This case study concerns the WYL domain-containing protein from Paraburkholderia, the target, and a 93-residue minibinder against it.

Target sequence: MNPTICSAIKDRQLLELRYHGFSRVVEPYAYGRDKNGDAILRCFQISGGSESGQTTGWKILKVAAVFAINEQQATFTPRTEYRRGDKAIAFMFCQL

Starting binder sequence: GYEDYLGFNLPEEAKKKIKELRKEAGLPTEEDLRPKNYKSYEELRKALVKDIRELRKVVEDDPELLSQLNSEADYMIDTYAEEAWKKYLEENQ

Co-folded model of the target and the binder:
Amino acid sequence: MNPTICSAIKDRQLLELRYHGFSRVVEPYAYGRDKNGDAILRCFQISGGSESGQTTGWKILKVAAVFAINEQQATFTPRTEYRRGDKAIAFMFCQL
Amino acid sequence: GYEDYLGFNLPEEAKKKIKELRKEAGLPTEEDLRPKNYKSYEELRKALVKDIRELRKVVEDDPELLSQLNSEADYMIDTYAEEAWKKYLEENQ
């Protein structure tokens, strides 16, 4: 469990991170384990790159592939379409 | 598993439509994407990234489906690649 991710969710801070060679800035929403026990992060990407080419929008990231996590001083207002209890997360560590 | 690659977190209606559109477009099948067909984990992963990019083109006329696919793309690629390659190595120990 990465406490920086939970802290950023609690404090509604943006995160800068690298994922498969692309830097991204994301709004972190929910963090836990999927059905296979792998840590995942539900987030909304606001800037940066992506392997698949889509650079903004909701994402699920495998935390094992996340590197160089940096909390930003900037904060965000949670998006109104967000719903607690993400079905992808079998065991919840923290969520908005 | 292959269910994760098909976006198991998506509504069943979305998964069904994606499956139909894949077939119509001639995109890789489950058999085509098995690890045994690739020289390495990296080559399998490249094939999955390419497949997702093509699938996005196929669904681009359905904005809601495109948005759902985009939200799952990273998870679909990573989960399938990791699980399928792990199982392949175990079977070939």
């Amino acid at each position: 469990m990465n406490p920086t991710i939970c802290s950023a969710i609690k404090d509604r801070q943006l995160l800068e991170l690298r994922y498969h060679g692309f830097s991204r800035v994301v709004e972190p929403y929910a963090y836990g384990r999927d059905k296979n026990g792998d840590a995942i992060l539900r987030c909304f990407q606001i800037s940066g790159g992506s392997e698949s080419g889509q650079t903004t929008g909701w994402k699920i990231l495998k935390v094992a592939a996340v590197f160089a996590i940096n909390e930003q001083q900037a904060t965000f207002t949670p998006r109104t379409e967000y719903r607690r209890g993400d079905k992808a997360i079998a065991f919840m560590f923290c969520q908005l | 598993g292959y269910e994760d690659y098909l976006g198991f977190n998506l509504p069943e209606e979305a998964k069904k439509k994606i499956k139909e559109l894949r077939k119509e477009a001639g995109l890789p099948t489950e058999e085509d994407l098995r690890p045994k067909n690739y020289k390495s984990y990296e080559e399998l992963r490249k094939a999955l990234v390419k497949d997702i990019r093509e699938l996005r083109k196929v669904v681009e006329d359905d904005p809601e489906l495109l948005s759902q696919l985009n939200s799952e793309a990273d998870y679909m690629i990573d989960t399938y690649a990791e699980e399928a390659w792990k199982k392949y190595l175990e079977e070939n120990q």

Every structure and every binding outcome described here was computed, not measured. The best design at any point is called the incumbent, and the starting binder is the first to hold that place.

## Step 1: N9D

The complex between the target and the N9D variant is predicted to be less tightly bound than the incumbent's. The mutation is not kept. Asn9 lies in a loop of the binder and rests against the target's Ala88. Asp9 is nearly the same size but carries a negative charge, and it makes only slight contact with Ala88 and the neighboring Lys87 of the target. A likely reason is that a charged group is less at ease than a neutral amide against the small, nonpolar alanine, and the nearby lysine does not appear to make up for it.

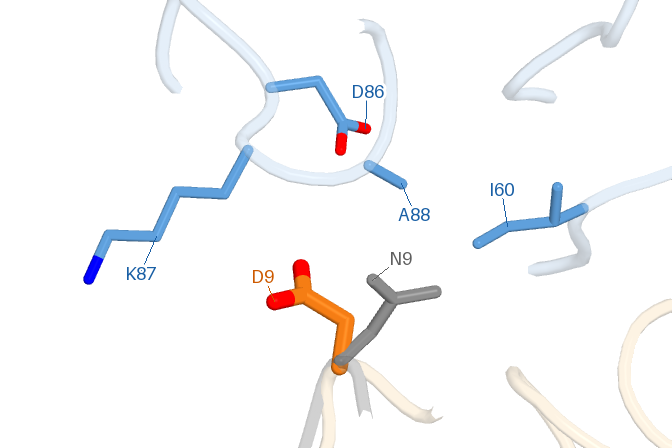
Close-up of N9D, with the old side chain in gray, the new one in orange and the target's residues, including Lys87 and Ala88, in blue. In every panel, a dashed line is a polar contact in that particular model; a bond that most other predictions lack is treated as absent in the text.

## Step 2: R22K/R34H/N70D

With R22K/R34H/N70D introduced, the predicted affinity of the binder for the target rises, and the triple variant becomes the incumbent. Residue 22 is in the binder's first helix and residue 34 in a loop; neither touches the target steadily, before or after. Residue 70, in the third helix, packs on the target's Gln54 both as Asn and as Asp. Elsewhere, the binder's Arg56 loses a hydrogen bond to the backbone of the target's Ser52. The contacts therefore do not explain the gain, and because the three mutations arrive together, none can be given the credit.

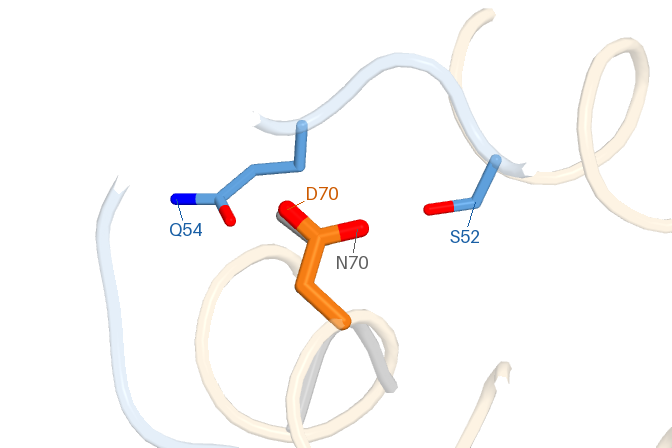
Close-up of N70D beside the target's Ser52 and Gln54.

## Step 3: L10D/D78A

The L10D/D78A variant is probably a much worse binder, by prediction, and the incumbent stands. Leu10, in a loop, has no steady contact with the target. Asp78, in the third helix, does more: it hydrogen-bonds to the target's Tyr19 and His20 and packs on His20. Alanine has no polar group with which to replace those bonds, so their loss probably contributes to the drop. How much is uncertain, since L10D also puts a charge in place of a greasy side chain, and the variant's position on the target cannot be modelled reliably.

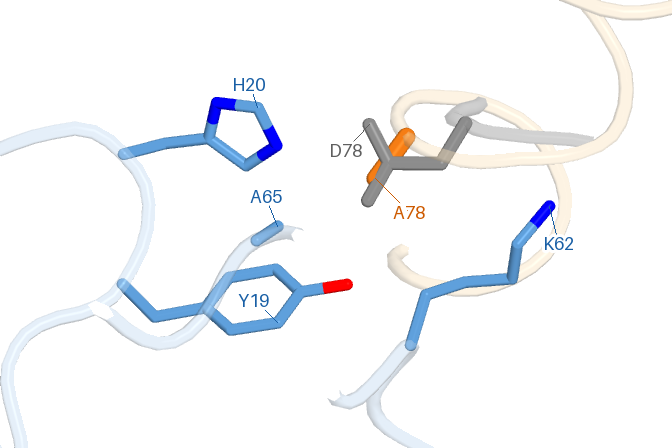
Close-up of D78A, laid onto the earlier design's pose, near the target's Tyr19, His20 and Lys62.

## Step 4: L10I/E83G

It is binding to the target that is assessed for the L10I/E83G variant, and the variant is predicted to bind about as strongly as the incumbent, which is retained. Residue 10 has no steady contact with the target either as Leu or as Ile. Glu83, near the end of the third helix, hydrogen-bonds to the target's Asn36; Gly83 has no side chain and makes no steady contact. The hydrogen bond to Asn36 thus seems to add little on balance, perhaps because water can satisfy the same polar groups when the two proteins are apart.

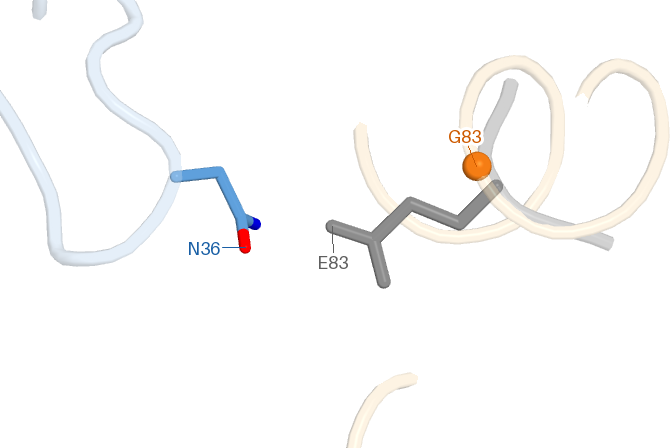
Close-up of E83G facing the target's Asn36.

## Step 5: E82D

For E82D, the predicted change in binding is an increase, and the mutation is carried forward. Glu82, in the third helix, forms a salt bridge with the target's Lys62 but also lies close to the target's Asp38, a residue of like charge. Asp82 is shorter by one carbon; it keeps the salt bridge and is no longer listed beside Asp38. That could ease some repulsion, but the picture is mixed: the binder's neighboring Glu83 now comes close to Asp38 and loses its hydrogen bond to the target's Asn36. The contacts leave the cause of the gain open.

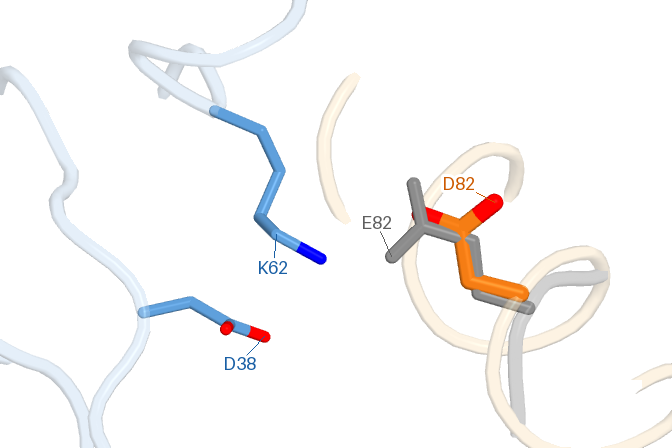
Close-up of E82D near the target's Asp38 and Lys62.

## Step 6: R56M

Against the target, the R56M variant is predicted to perform better than the incumbent, and it takes over that place. Arg56, in the second helix, packs on the target's Ser52 and Gln54. Met56 is flexible and uncharged, and it still packs on Ser52. The larger changes are nearby: the binder's Asp70 gains a hydrogen bond to Ser52 and a salt bridge with the target's Lys59, while Thr79 gains a hydrogen bond to the target's Lys62. In exchange, the binder's Asp74 gives up a salt bridge with Lys59. One plausible reason for the gain is that removing arginine's positive charge suits a stretch of target that already has a lysine of its own.

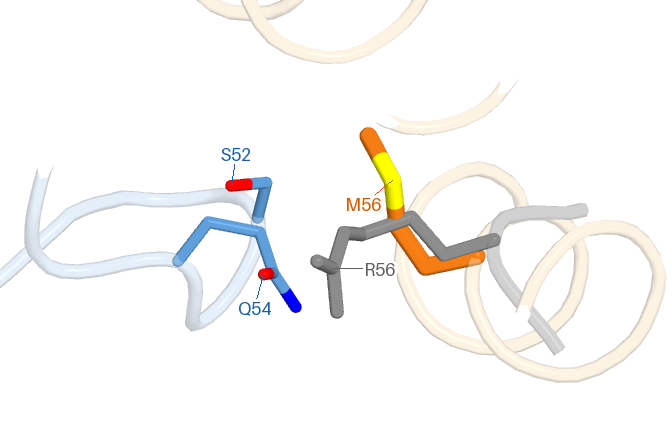
Close-up of R56M against the target's Ser52 and Gln54.

## Step 7: D82E

The complex between the target and the D82E variant is predicted to be about as tight as the incumbent's, so the incumbent stays. This mutation restores the glutamate of the starting design, now in a changed setting. In the incumbent, Asp82 makes only slight contact with the target's Lys62. Glu82 reaches a salt bridge with Lys62 but again comes close to the target's Asp38. The attraction to one and the repulsion from the other may roughly cancel.

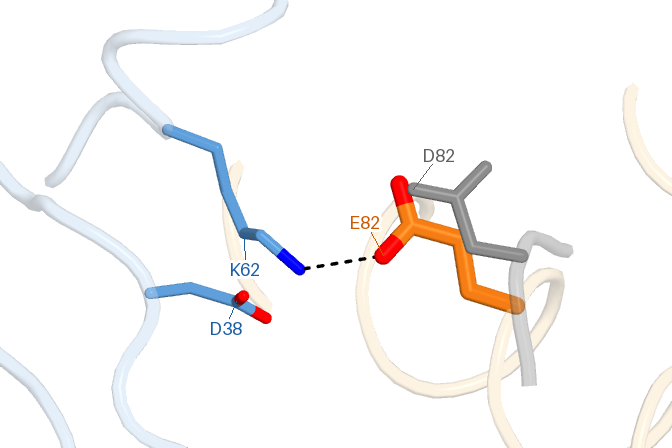
Close-up of D82E near the target's Asp38 and Lys62.

## Step 8: E72N

With E72N introduced, the predicted affinity of the binder for the target holds about steady, and the mutation is not carried forward. Glu72, in the third helix, forms a salt bridge with the target's Arg42. Asn72 has no charge to pair with that arginine and only grazes the target's Ile60, though the binder's Asp78 now packs on the target's Lys62. The salt bridge with Arg42 appears to be worth little overall, possibly because both charges must shed water to form it.

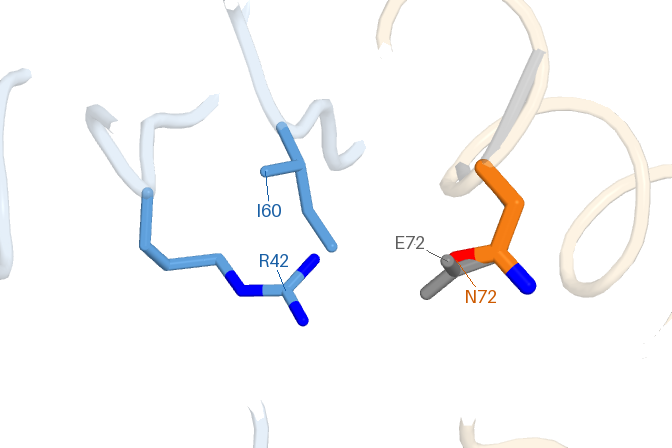
Close-up of E72N near the target's Arg42 and Ile60.

## Step 9: R45K

The R45K variant is probably a much worse binder, by prediction, and is set aside. Arg45, in the second helix, hydrogen-bonds to the target's His20, packs on it, and forms a salt bridge with the target's Glu51. Lys45 has the same charge but keeps only a slight contact with His20. Other contacts shift too: the binder's Asp74 and Ile77 gain contacts with Glu51, while Tyr75 loses a backbone pairing with the target's Ile60 and Thr79 its hydrogen bond to the target's Lys62. Positive charge alone does not seem to be enough here; arginine's larger, flat head group can probably serve both His20 and Glu51 where lysine's single amine does not.

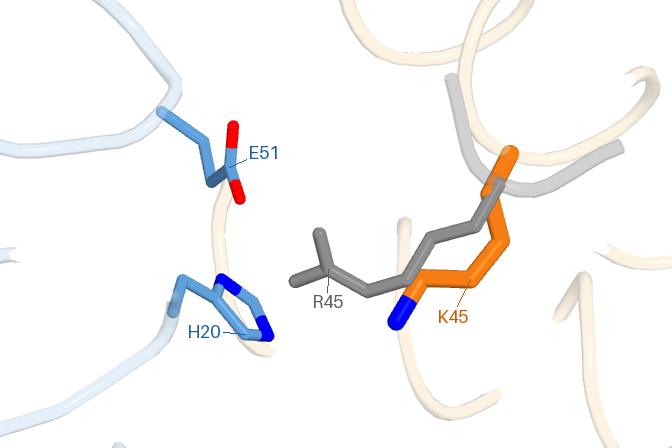
Close-up of R45K near the target's His20 and Glu51.

## Step 10: D74E

It is binding to the target that is assessed for the D74E variant, which is predicted to bind about as strongly as the incumbent; the incumbent remains. Asp74, in the third helix, packs on the target's Tyr19 and Leu61 and forms a salt bridge with the target's Arg24. The longer Glu74 keeps the salt bridge but trades that packing for contact with the target's Ser50 and Glu51, including a hydrogen bond to the backbone of Glu51, whose own negative side chain is close by. The binder's Tyr75 also loses its backbone pairing with the target's Ile60. The negative charge opposite Arg24 survives the change, which may be why binding is predicted to hold.

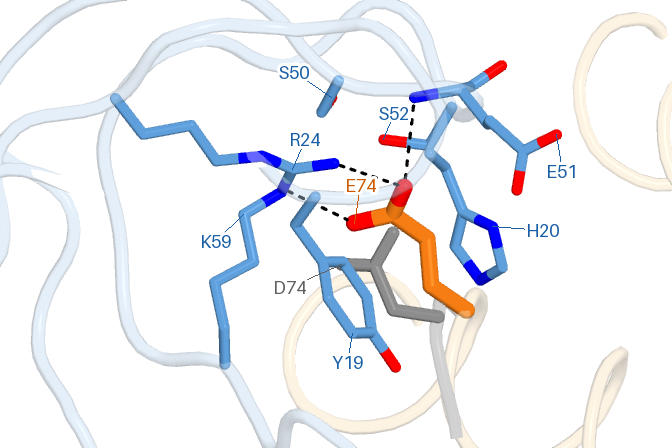
Close-up of D74E near the target's Tyr19, Arg24, Ser50 and Glu51.

## Step 11: F8V

For F8V, the predicted change in binding is close to none, and the incumbent is unchanged. Phe8 is in a loop of the binder and, in the incumbent at this point, has no steady contact with the target. Val8 is smaller, is not aromatic, and has none either. With nothing made or broken at the interface, a flat result is unsurprising.

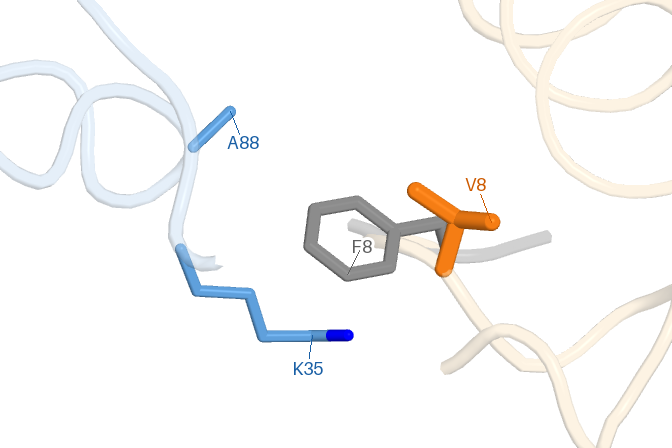
Close-up of F8V, with the target's Lys35 and Ala88 drawn.

## Step 12: I18L/E72I

Against the target, the I18L/E72I variant is predicted to perform better than the incumbent, and both mutations are carried forward. Residue 18, in the first helix, does not touch the target steadily as Ile or as Leu. At position 72, the salt bridge between Glu and the target's Arg42 disappears, and Ile72 makes no steady contact in its place. Around them, the binder's Phe8 now packs on the target's Ile60, Asp70 on Lys59 and Asp78 on Lys62, while Ile52 of the binder loses its contact with the target's Ser52. These gains fit a better result, but the contacts do not show which of the two mutations brings them about.

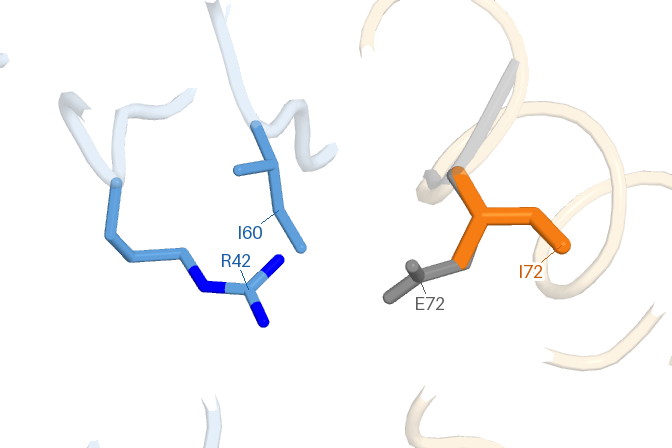
Close-up of E72I near the target's Arg42 and Ile60.

## Step 13: E83S

The complex between the target and the E83S variant is predicted to be about as tight as the incumbent's, and the mutation is not kept. Glu83 hydrogen-bonds to the target's Asn36 and sits near the target's Asp38, which has the same charge. Ser83 is short and neutral and has no steady contact. As with glycine here, losing the bond to Asn36 brings no clear predicted penalty, which suggests that it contributes little.

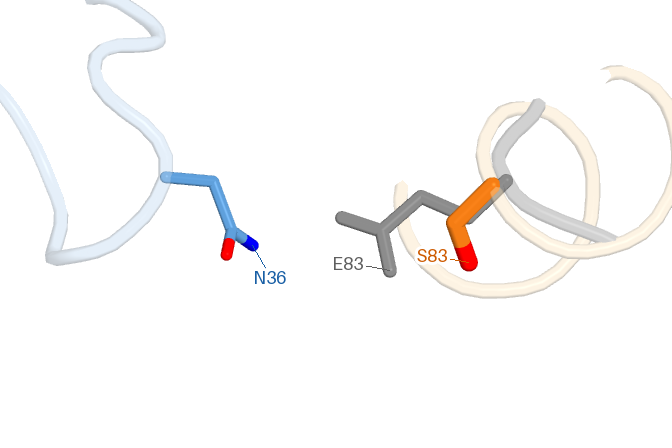
Close-up of E83S facing the target's Asn36.

## Step 14: R53A/T79S

With R53A/T79S introduced, the predicted affinity of the binder for the target holds about steady, and the incumbent stays. Arg53, in the second helix, hydrogen-bonds to the backbone of the target's Glu51 and packs on the target's Ser52; Ala53 does neither. Residue 79, in the third helix, hydrogen-bonds to the target's Lys62 as Thr and still does as Ser, which also carries a hydroxyl. Nearby, Tyr5 of the binder takes up a hydrogen bond to the target's Asn36 as Glu83 gives one up. Arg53's contacts may be dispensable, though a small loss there could be hidden by the second mutation.

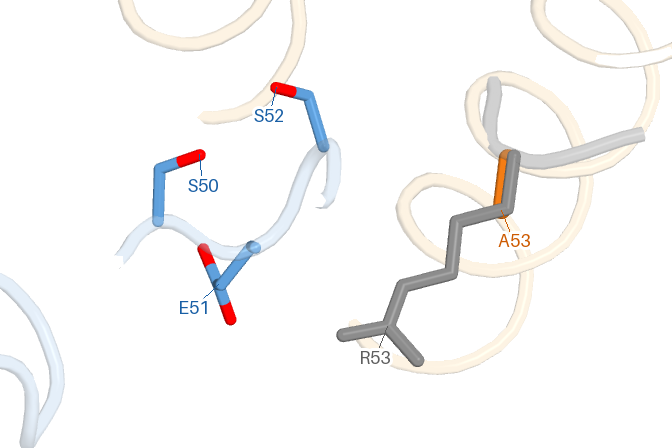
Close-up of R53A near the target's Ser50, Glu51 and Ser52.

## Step 15: F8L/R45H/D70Y

The F8L/R45H/D70Y variant is probably a much worse binder, by prediction, and is not carried forward. In the incumbent, Phe8 packs on the target's Ile60 and Ala88; Arg45 holds His20 and Glu51 of the target; and Asp70 hydrogen-bonds to Ser52, packs on Gln54 and forms a salt bridge with Lys59. The variant's placement on the target is too uncertain for its new contacts to be read. Since lysine alone at position 45 is also predicted to be costly, the loss of Arg45 probably matters here. Replacing Asp70 with a bulky, uncharged tyrosine may add to the harm, but the shares cannot be separated.

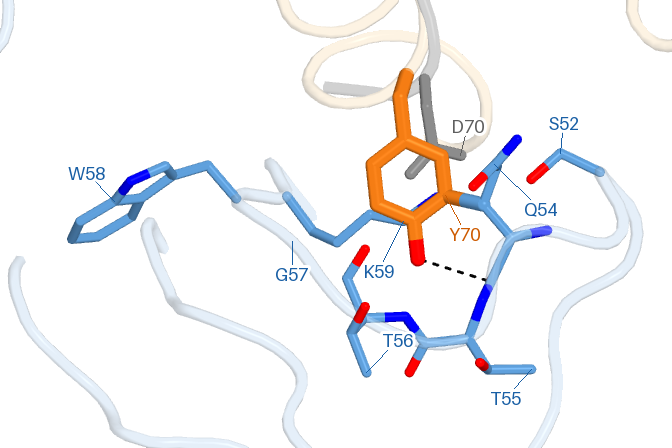
Close-up of D70Y near the target's Ser52, Gln54 and Lys59.

## Step 16: D74N

It is binding to the target that is assessed for the D74N variant, and the variant is predicted to bind far less strongly than the incumbent, which remains in place. Asn74 is almost the same size as Asp74 and still packs on the target's Tyr19 and Leu61. It even hydrogen-bonds to the target's Arg24, but without a negative charge it cannot form the salt bridge. The binder's Phe8 also loses its contact with the target's Ile60. Set beside the neutral result for glutamate, this suggests that charge matters more than exact shape at this position.

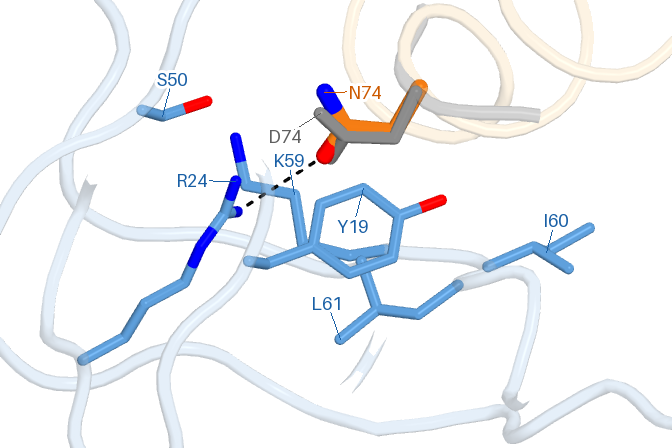
Close-up of D74N near the target's Tyr19, Arg24 and Leu61.

## Step 17: E83V

For E83V, the predicted change in binding is again close to none, and the mutation is not adopted. Glu83's hydrogen bond to the target's Asn36 gives way to a faint touch from Val83, which is nonpolar and cannot form such a bond through its side chain. The binder's Asp82 meanwhile gains a salt bridge with the target's Lys62. Like glycine and serine before it, valine suggests that this position is not demanding.

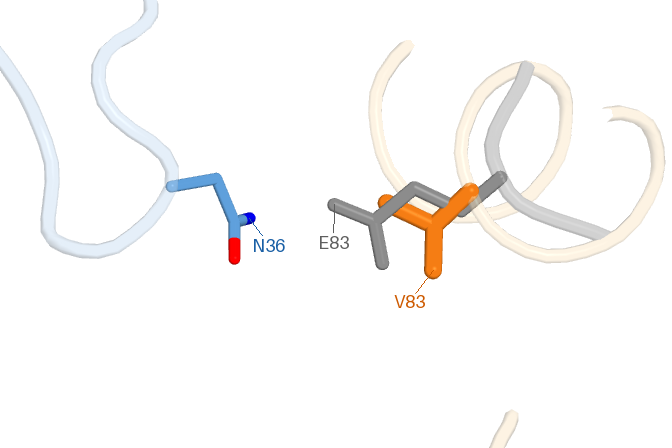
Close-up of E83V facing the target's Asn36.

## The final design

The best design is the incumbent from step 12. It differs from the starting binder by I18L/R22K/R34H/R56M/N70D/E72I/E82D and is predicted to bind far better than that starting point.

Final binder sequence: GYEDYLGFNLPEEAKKKLKELKKEAGLPTEEDLHPKNYKSYEELRKALVKDIRELMKVVEDDPELLSQLDSIADYMIDTYADEAWKKYLEENQ

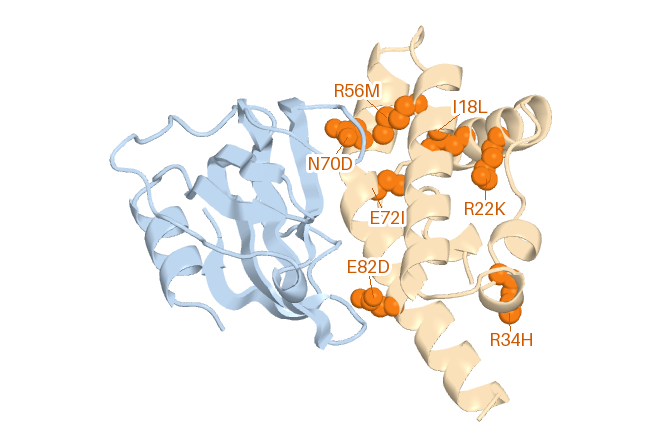
The whole final complex, with the target in pale blue, the binder in pale orange and the side chains that differ from the start shown as orange spheres.

## What this target wants from a binder

The predictions favor a binder whose third helix presents acidic side chains to the target's basic residues, supported by one well-placed arginine from the second helix.

Position 45 calls for arginine, which engages the target's His20 and Glu51 together; lysine is predicted to fall far short. Position 74 needs a negative charge opposite the target's Arg24. Aspartate and glutamate are predicted to serve about equally, while neutral asparagine is strongly disfavored. Aspartate at 78, bonded to Tyr19 and His20 of the target, also looks important, though its only replacement was tried alongside another mutation. Aspartate at 70 suits the target's Ser52 and Lys59 in the final model, but it too was only ever changed in company. Tyr75 and Ser71 make many of the remaining contacts, notably with the target's Ile60, and were never varied, so their worth is untested.

Near the target's Ser52 and Gln54, uncharged methionine at 56 is favored over arginine. Position 9 prefers neutral asparagine to aspartate beside Ala88.

Other places are more forgiving. Position 83 accepts glycine, serine or valine with little predicted change, and the salt bridge from position 72 to Arg42 appears dispensable. At 82, aspartate was favored at first, but glutamate later did about as well, so an acid of either length seems acceptable.

The main things to avoid are removing the charge at 74 and replacing the arginine at 45. A broader caution is that counting polar contacts can mislead: several hydrogen bonds and salt bridges here could be lost at no clear predicted cost, while a few were closely tied to predicted binding.